# Design review: a minibinder for an aphid MD-2-related lipid-recognition protein

The target is an MD-2-related lipid-recognition domain-containing protein from Aphididae.

Target sequence: MILFWIILGLLSLSESQKSFLPNLPAGEYRIVYDAVYNCKYSKNNLVEVNLYFSKKSNNMTEVKGNFTLHIPVDDDLNLEVNFSSWSLRGGWVKNSFVQNFDKMCTNLKMLAGKAWSPFVEAFHVPTNKCPIPKGTYTTKGIDVRVVDGNNFPKVFFYGKYKLEMKIKFKNNTLVGCEALEIRVVRPWELPNF

Starting binder sequence: EEEIEIDEEDEEELLELEAVQKIIKEEAKNFPNPFIAKFFMRLFRRLFKRKLEDFLARIAERR

The two are predicted to dock like this:
């Protein structure tokens, strides 16, 4: 009887200890999607992306628009991700982290995890398997929170980030480029819209 | 100028950085496969390094 109450008290103290550090630079997070746009370097893209975010409320953002594949999105494509941080001192810190992926379609599907099927379904893609066939795929809107099942980490560094995603042939020819601006915020923070 | 001033706020931030390293190591256990784990751990190391560099730069500017 007494040991049971002691154990419950110890569990409560453990929870309190975690809350003592509310200013940690990384932890549980929410993503605020600020902007999505074409990279200014790309012209005549074989992968054309015409997406935008629509803010319905403080807690509700949709992605809308279309993408056009003049080539299949498959594993013969490479994806370069350039991850940039915002610095209060100097703005965007270029080339903060650059990662290349071969097998673009398989690796995107792997990162998306359980979010893959809702995304392809919302755009009316005829398959949820790689490759994604040529075509134009349109959504009237999808709540960005339907991707809660992705294989992203459960903790992340809070801050403002830009992801520049270059789609390339294996010979390094650019076929598409899209930029995504996000804020990674603490779960209790209200976003400034 | 060779002196580095560290106040209570700086000491707290250093402790927070140490706590974040522990959180990152714990999160590494949750990745579903080694390719995803390798990618995110490389990203976390880079972001942590940047946070540390910013901290050290702020301290150096107080001189």
């Amino acid at each position: 009887m007494i040991l049971f109450w002691i154990i419950l008290g110890l569990l409560s103290l453990s929870e309190s200890q975690k809350s003592f550090l509310p200013n940690l630079p990384a932890g549980e997070y929410r993503i605020v999607y600020d902007a999505v746009y074409n990279c200014k370097y790309s012209k005549n893209n074989l992968v054309e992306v015409n997406l935008y975010f629509s803010k319905k409320s403080n807690n509700m953002t949709e992605v809308k628009g279309n993408f056009t594949l003049h080539i299949p999105v498959d594993d013969d494509l490479n994806l370069e991700v350039n991850f940039s941080s915002w610095s209060l001192r100097g703005g965007w810190v270029k080339n903060s982290f650059v990662q290349n992926f071969d097998k673009m379609c398989t690796n995107l599907k792997m990162l998306a995890g359980k979010a893959w099927s809702p995304f392809v379904e919302a755009f009316h893609v005829p398959t949820n398997k790689c490759p994604i066939p040529k075509g134009t795929y349109t959504t009237k809107g999808i709540d960005v929170r339907v991707v809660d099942g992705n294989n992203f980490p459960k903790v992340f560094f809070y801050g403002k980030y830009k992801l520049e995603m270059k789609i390339k042939f294996k010979n390094n020819t650019l076929v598409g480029c899209e930029a995504l601006e996000i804020r990674v915020v603490r779960p209790w923070e209200l976003p400034n819209f | 100028e060779e002196e580095i001033e560290i106040d209570e706020e700086d000491e707290e931030e250093l402790l927070e950085l140490e706590a974040v390293q522990k959180i990152i190591k714990e999160e590494a256990k949750n990745f579903p496969n080694p390719f995803i784990a390798k990618f995110f751990m490389r990203l976390f190391r880079r972001l942590f390094k940047r946070k540390l560099e910013d901290f050290l730069a702020r301290i150096a500017e107080r001189r």

All structures and shifts in binding described here are computed predictions, not measurements.

## Step 1: Ala19 and Ile36

The prediction for changing binder alanine 19 to isoleucine and isoleucine 36 to leucine is favorable for binding. In helix 1, Ala19 only grazes target Leu21 and Leu24, whereas Ile19 rests against Leu24. In helix 2, Leu36 keeps the contact with target Met110 and adds Leu111. Both changes plausibly bury more nonpolar surface, so neither takes the credit alone. This design becomes the template.

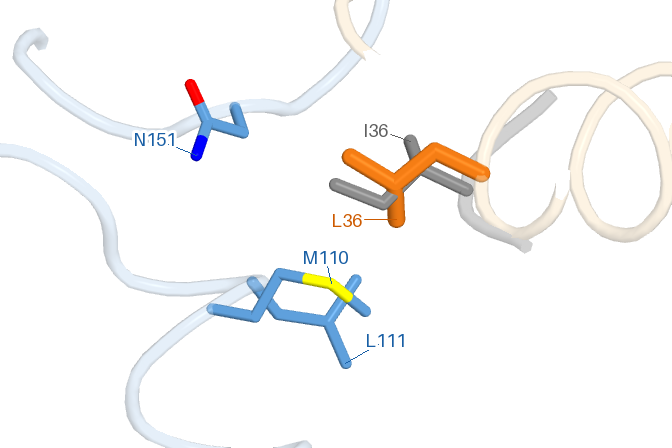
Isoleucine 36 to leucine, with the old side chain gray, the new one orange, and target Met110, Leu111 and Asn151 blue. These views use one predicted model apiece and draw its polar contacts as dashes; a bond that most other predictions lack is treated as absent in the text.

## Step 2: Arg46

With the template as the baseline, arginine 46 to leucine leaves predicted affinity about level. Leucine still lies against target Ser96 and Phe97 but cannot make arginine's hydrogen bond to the Ser96 backbone. That bond appears dispensable. The template keeps Arg46.

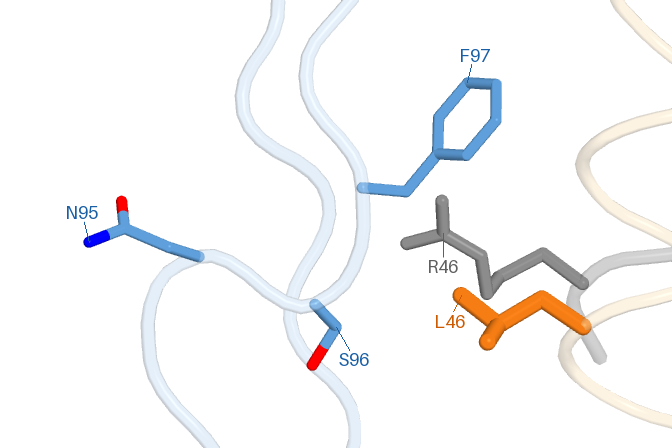
Arginine 46 to leucine, beside target Asn95, Ser96 and Phe97.

## Step 3: Ile23 and Arg42

Together, isoleucine 23 to valine and arginine 42 to phenylalanine push predicted binding downward. The smaller Val23 still meets target Val155. Phe42 retains the contact with target Phe97 but gives up a hydrogen bond to Gln99. Either thinner packing or the missing bond could be responsible, and neither change is kept.

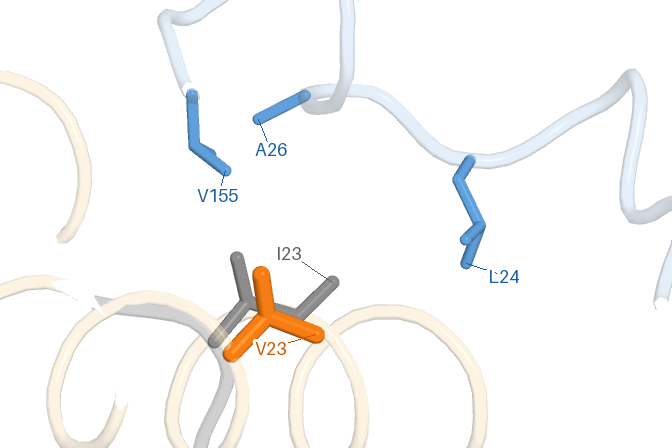
Isoleucine 23 to valine, near target Leu24, Ala26 and Val155.

## Step 4: Leu17 and Phe48

The expected effect on affinity of leucine 17 to serine with phenylalanine 48 to tyrosine is strongly detrimental. Ser17 loses a faint contact with target Pro25, and Tyr48 only brushes target Phe157, against which Phe48 sits firmly. The added hydroxyl may suit this nonpolar spot poorly, and serine may destabilize helix 1. The template stands.

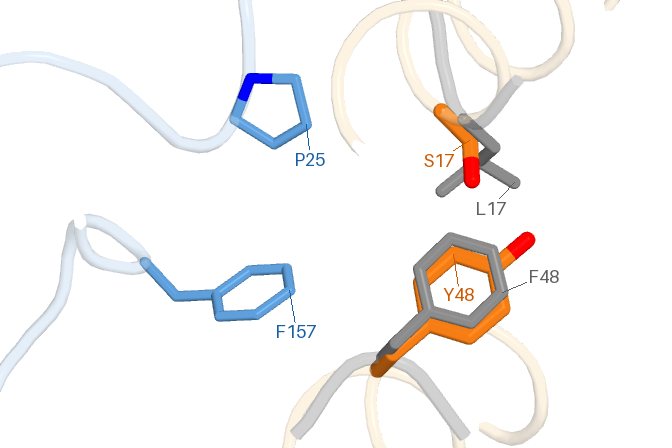
Phenylalanine 48 to tyrosine and leucine 17 to serine, with target Pro25 and Phe157.

## Step 5: Ile23 and Glu27

In silico, isoleucine 23 to valine with glutamate 27 to isoleucine should lower affinity sharply. Val23 again holds on to target Val155. Glu27 lies along target Pro153, Lys154 and Val155 and hydrogen-bonds to the Lys154 backbone, but Ile27 keeps only the Val155 contact. Binder Pro32 also parts from target Asn151. Glutamate probably anchors this target loop, although valine, present in both this step and step 3, may share the blame. Both changes are dropped.

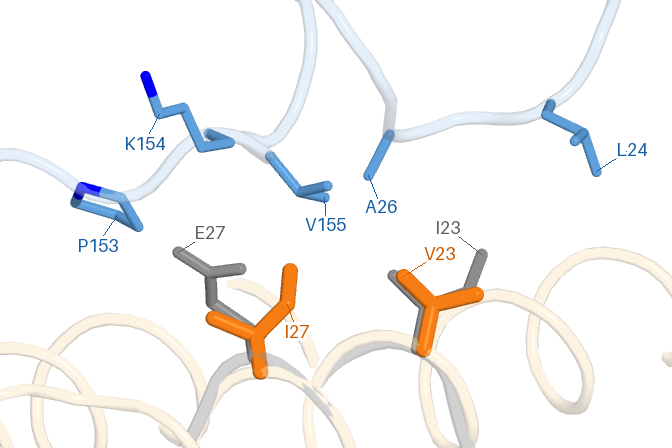
Glutamate 27 to isoleucine and isoleucine 23 to valine, with target residues including Pro153, Lys154 and Val155.

## Step 6: Arg50

Against the target, the arginine 50 to isoleucine form is predicted to perform on a par with the template. Arg50 skims target Val93, and Ile50 is just as loosely placed near Ser85, Val93 and Ser96. Binder Pro32 again leaves target Asn151, which suggests that this loss alone does not explain step 5. Arg50 stays.

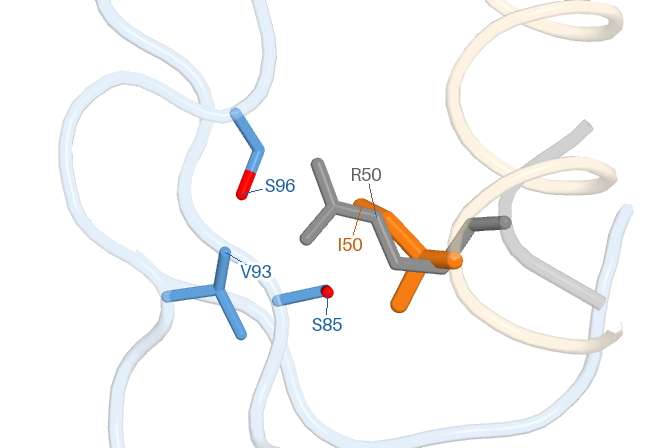
Arginine 50 to isoleucine, near target Ser85, Val93 and Ser96.

## Step 7: Phe35 and Phe44

The prediction for phenylalanine 35 to serine with phenylalanine 44 to tryptophan shows essentially no effect on binding. Ser35 lets go of target Phe101 and Met110, while binder Asn33 picks up Met110. Trp44 preserves the contacts with target Pro153, Phe156 and Phe157 and adds a hydrogen bond to the Val155 backbone. Gain and loss may cancel, or both may be small. The template is unchanged.

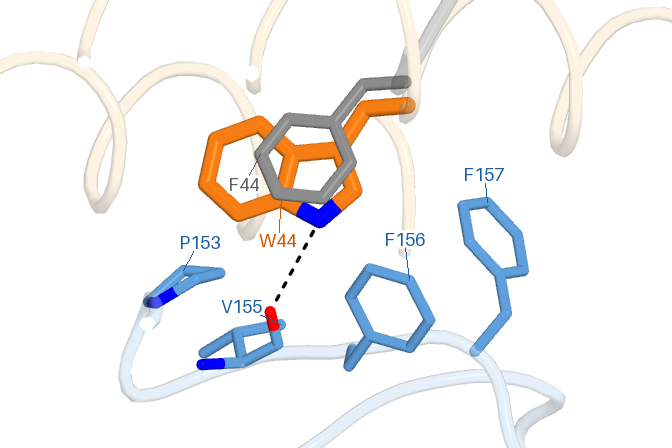
Phenylalanine 44 to tryptophan, among target Pro153, Val155, Phe156 and Phe157.

## Step 8: Val20 and Glu61

Relative to the template, valine 20 to methionine with glutamate 61 to tryptophan greatly lowers predicted affinity. Val20 fits against target Pro25, Ala26 and Phe157, and the longer methionine loses Ala26. Trp61 has no lasting contact, whereas Glu61 lightly touches target Arg89. A poorer fit at position 20 or a lost charge attraction could explain the drop. Neither change carries forward.

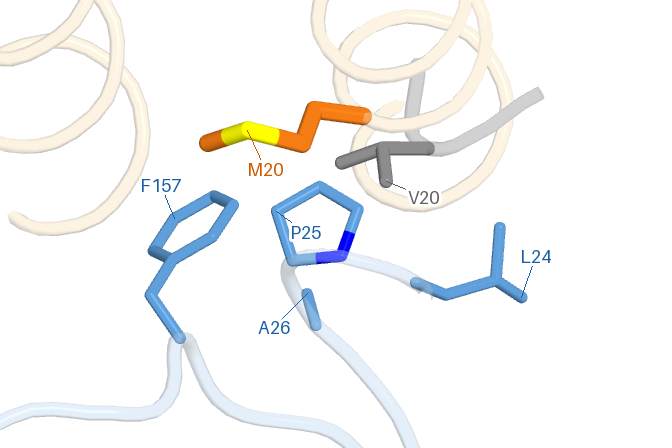
Valine 20 to methionine, with target Leu24, Pro25, Ala26 and Phe157.

## Step 9: Glu16 and Leu43

Glutamate 16 to aspartate with leucine 43 to asparagine pushes modelled binding steeply downward. The shorter Asp16 keeps target Leu24 but loses Asn23. Leu43 sits among target Phe83, Phe97 and Phe156, and Asn43 no longer reaches Phe83. Binder Phe44 gains target Val155, without rescuing the design. A polar amide among aromatic rings is likely costly, though its share cannot be separated from that of Asp16. The template stands.

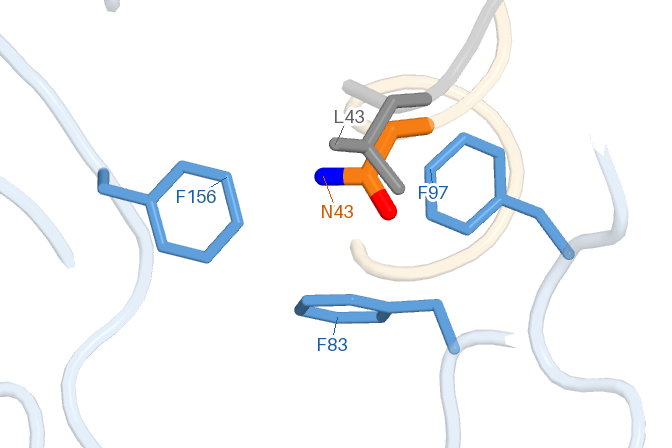
Leucine 43 to asparagine, among target Phe83, Phe97 and Phe156.

## Step 10: Glu16

The expected effect on affinity of glutamate 16 to valine is severely detrimental. Valine stays on target Leu24 and trades Asn23 for Pro25, a swap that hardly explains so large a loss. Glutamate's length, charge or greater preference for helices may matter. The result also raises the possibility that Asp16 contributes to the drop in step 9. Glu16 is retained.

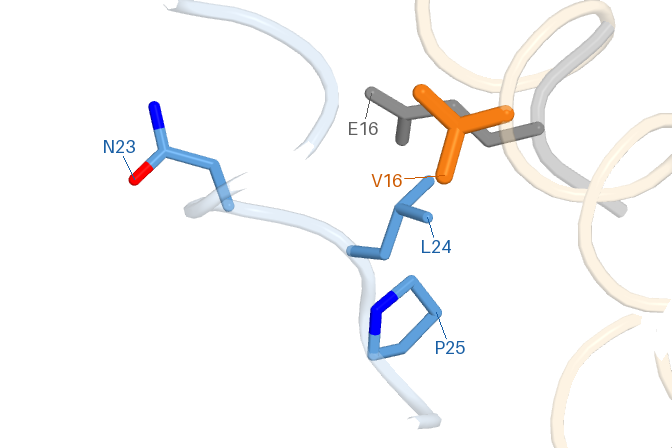
Glutamate 16 to valine, beside target Asn23, Leu24 and Pro25.

## Step 11: Leu43 and Arg46

In silico, leucine 43 to isoleucine with arginine 46 to methionine should leave affinity about the same. Unlike asparagine, isoleucine keeps position 43 nonpolar and in contact with target Phe83, Phe97 and Phe156. Met46 forfeits the backbone hydrogen bond to target Ser96, still lies against Ser96 and Phe97, and adds Phe83. This aromatic patch seems to accept several aliphatic shapes. Neither change is adopted.

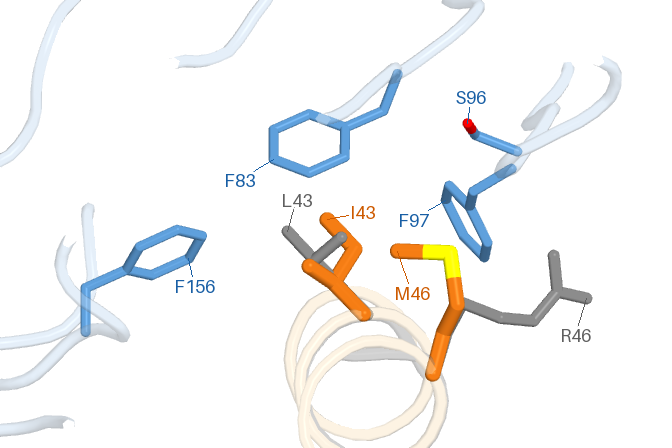
Leucine 43 to isoleucine and arginine 46 to methionine, with the old binder overlaid on the new pose near target Phe83, Ser96, Phe97 and Phe156.

## Step 12: Phe35

The phenylalanine 35 to tryptophan form is predicted to bind about as well as the template. The larger ring loses the contacts with target Phe101 and Met110 and finds no stable replacement. Taken with the serine in step 7, this suggests that packing from position 35 contributes little. Phe35 remains.

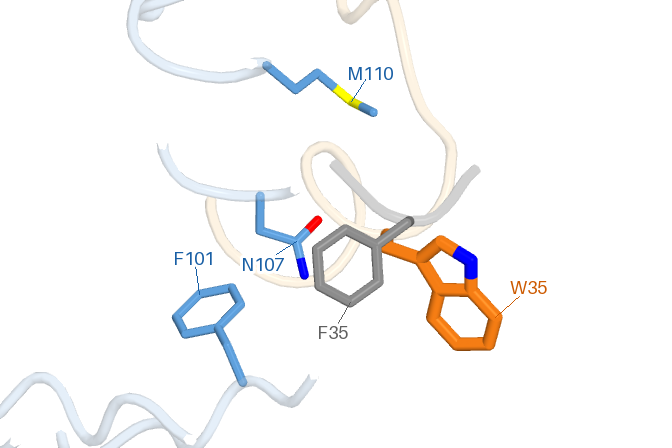
Phenylalanine 35 to tryptophan, near target Phe101, Asn107 and Met110.

## Step 13: Leu17 and Arg46

The prediction for leucine 17 to methionine with arginine 46 to lysine is roughly neutral for binding. Met17 loses the glancing contact with target Pro25. Lys46 stays against target Ser96 but loses both the backbone hydrogen bond and Phe97. Position 46 again looks tolerant, and the missing Pro25 contact is an unlikely explanation for step 4. The template is unchanged.

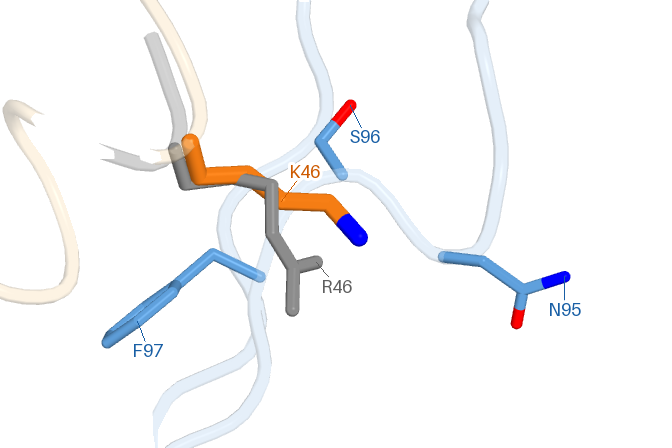
Arginine 46 to lysine, beside target Asn95, Ser96 and Phe97.

## Step 14: Ile19 and Glu61

With the template as the baseline, isoleucine 19 to lysine plus glutamate 61 to lysine lowers computed affinity. Lys19 only grazes target Leu24, undoing the packing gained in step 1. Lys61 loses the light contact with target Arg89 and carries a charge that could repel it. Either effect could matter, and both changes are discarded.

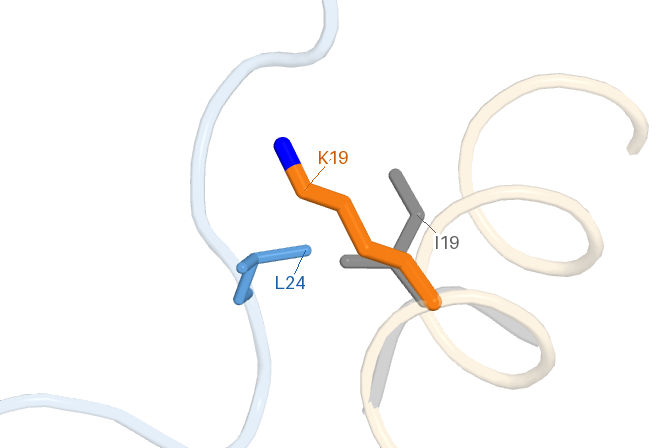
Isoleucine 19 to lysine beside target Leu24, with the old binder overlaid on the new pose.

## Step 15: Leu47

Leucine 47 to phenylalanine pushes predicted binding upward. From helix 2, the ring keeps leucine's contacts with target Phe156, Phe157 and Tyr161 and extends to Ser96. Nearby, binder Phe40 gains target Asn151, and binder Phe44 gains target Val155. The benefit belongs to this change alone, probably because a larger, flat side chain fills the aromatic site more completely. This design becomes the template.

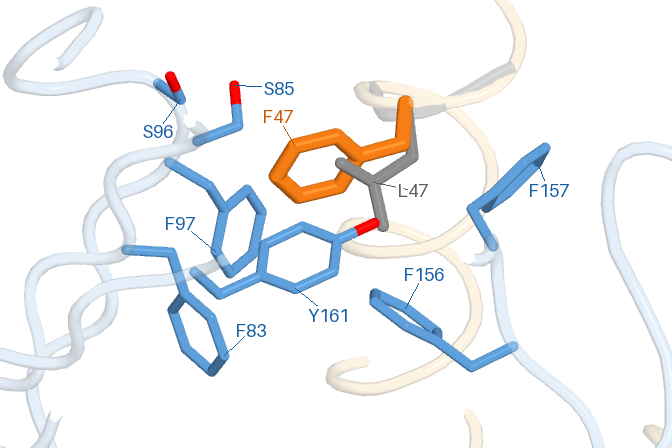
Leucine 47 to phenylalanine, with target residues including Ser96, Phe156, Phe157 and Tyr161.

## Step 16: Glu16 and Phe47

The expected effect on affinity of glutamate 16 to threonine with phenylalanine 47 to tyrosine is strongly detrimental. Thr16 meets target Leu24 just as Glu16 does. Tyr47 keeps target Phe156, Phe157 and Tyr161 but loses Ser96. Burying its hydroxyl may be costly, yet threonine is short and branched like the valine of step 10, so tyrosine cannot be singled out. The template keeps Glu16 and Phe47.

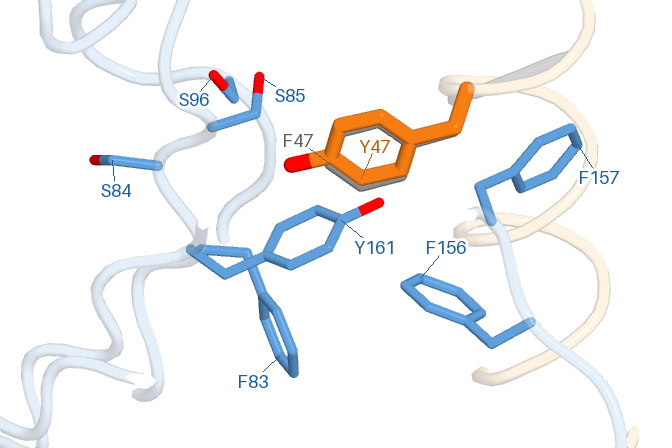
Phenylalanine 47 to tyrosine, with target residues including Ser96, Phe156, Phe157 and Tyr161.

## Step 17: Phe39 and Asp54

In silico, phenylalanine 39 to isoleucine with aspartate 54 to glutamate should raise affinity. Ile39 keeps target Gln99 and Phe101 while giving up Phe83, Phe97 and Leu111. Position 54 has no persistent target contact in either form. Elsewhere, binder Phe35 gains target Met110, and binder Arg42 gains a hydrogen bond to the backbone of target Val98. Binder Leu36, Leu43 and Arg46 lose target Leu111, Phe83 and Phe97, respectively.

These contacts do not readily explain the gain. Helix 2 may settle differently around the smaller side chain, or glutamate may stabilize it. Both changes enter the template.

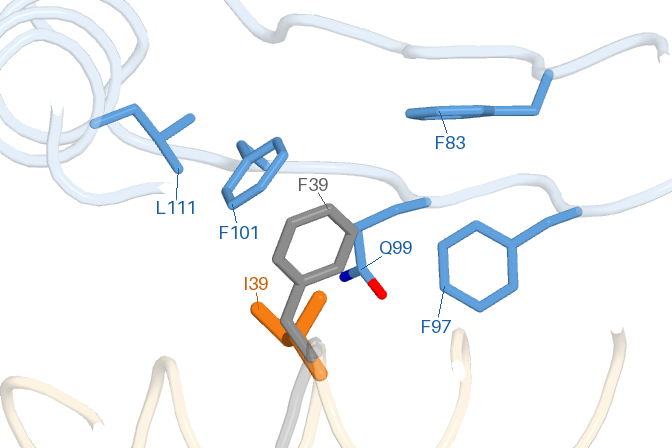
Phenylalanine 39 to isoleucine, with target Phe83, Phe97, Gln99, Phe101 and Leu111.

## Step 18: Glu12 and Ile24

Against the target, the form with glutamate 12 to isoleucine and isoleucine 24 to phenylalanine is predicted to roughly match the template. Neither residue at position 12 engages the target. Phe24 keeps target Phe157 and adds Ala26, Val155 and Phe156, while binder Phe44 loses Val155. The ring may partly be taking over surface that is already covered. Neither change is kept.

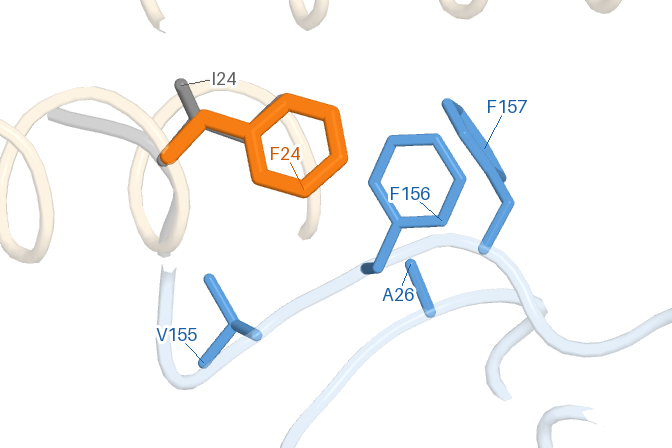
Isoleucine 24 to phenylalanine, among target Ala26, Val155, Phe156 and Phe157.

## The resulting design

The best design is the template from step 17, which is predicted to bind far better than the starting binder. It differs by Ile19, Leu36, Ile39, Phe47 and Glu54.

Final binder sequence: EEEIEIDEEDEEELLELEIVQKIIKEEAKNFPNPFLAKIFMRLFRRFFKRKLEEFLARIAERR

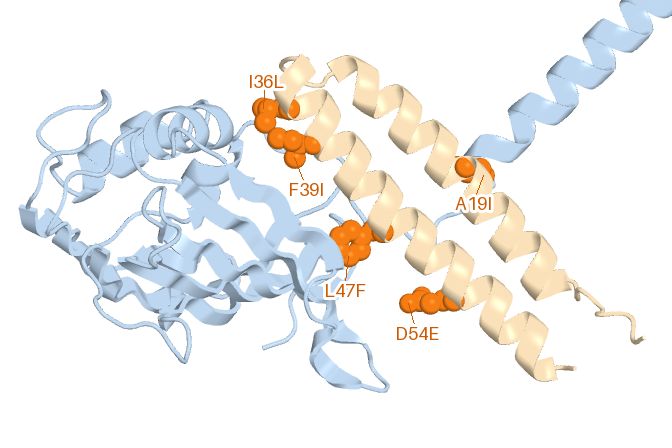
The final complex, with the target pale blue, the binder pale orange, and side chains that differ from the start as orange spheres.

## What this target wants from a binder

The predictions favor a nonpolar face against target Phe97, Phe156, Phe157 and Tyr161. On the binder, phenylalanine at 47 is the only improvement traced to a single change. Paired changes support leucine or isoleucine at 43 and phenylalanine at 48. Binder Phe40, which is untested, and an aromatic residue at 44 cover the target loop around Pro153. Aliphatic side chains appear to suit the flanks, with Ile19, Val20 and Ile23 in helix 1 and Leu36 and Ile39 in helix 2, though none is tested alone and Ile39 comes with Glu54.

Among polar binder residues, the predictions most clearly favor keeping Glu16, beside target Leu24. Glu27 and Arg42, which hydrogen-bond to the target, also look worth preserving. Binder positions 35, 46 and 50 tolerate the replacements tried, and extra contacts do not by themselves bring better predicted binding.

The predictions disfavor short or branched replacements for binder Glu16. With less certainty, because those changes come in pairs, they also argue against added polarity at 19, 43, 47 and 48, serine at 17, a long side chain at 20, and removing the negative charge at 61 near target Arg89.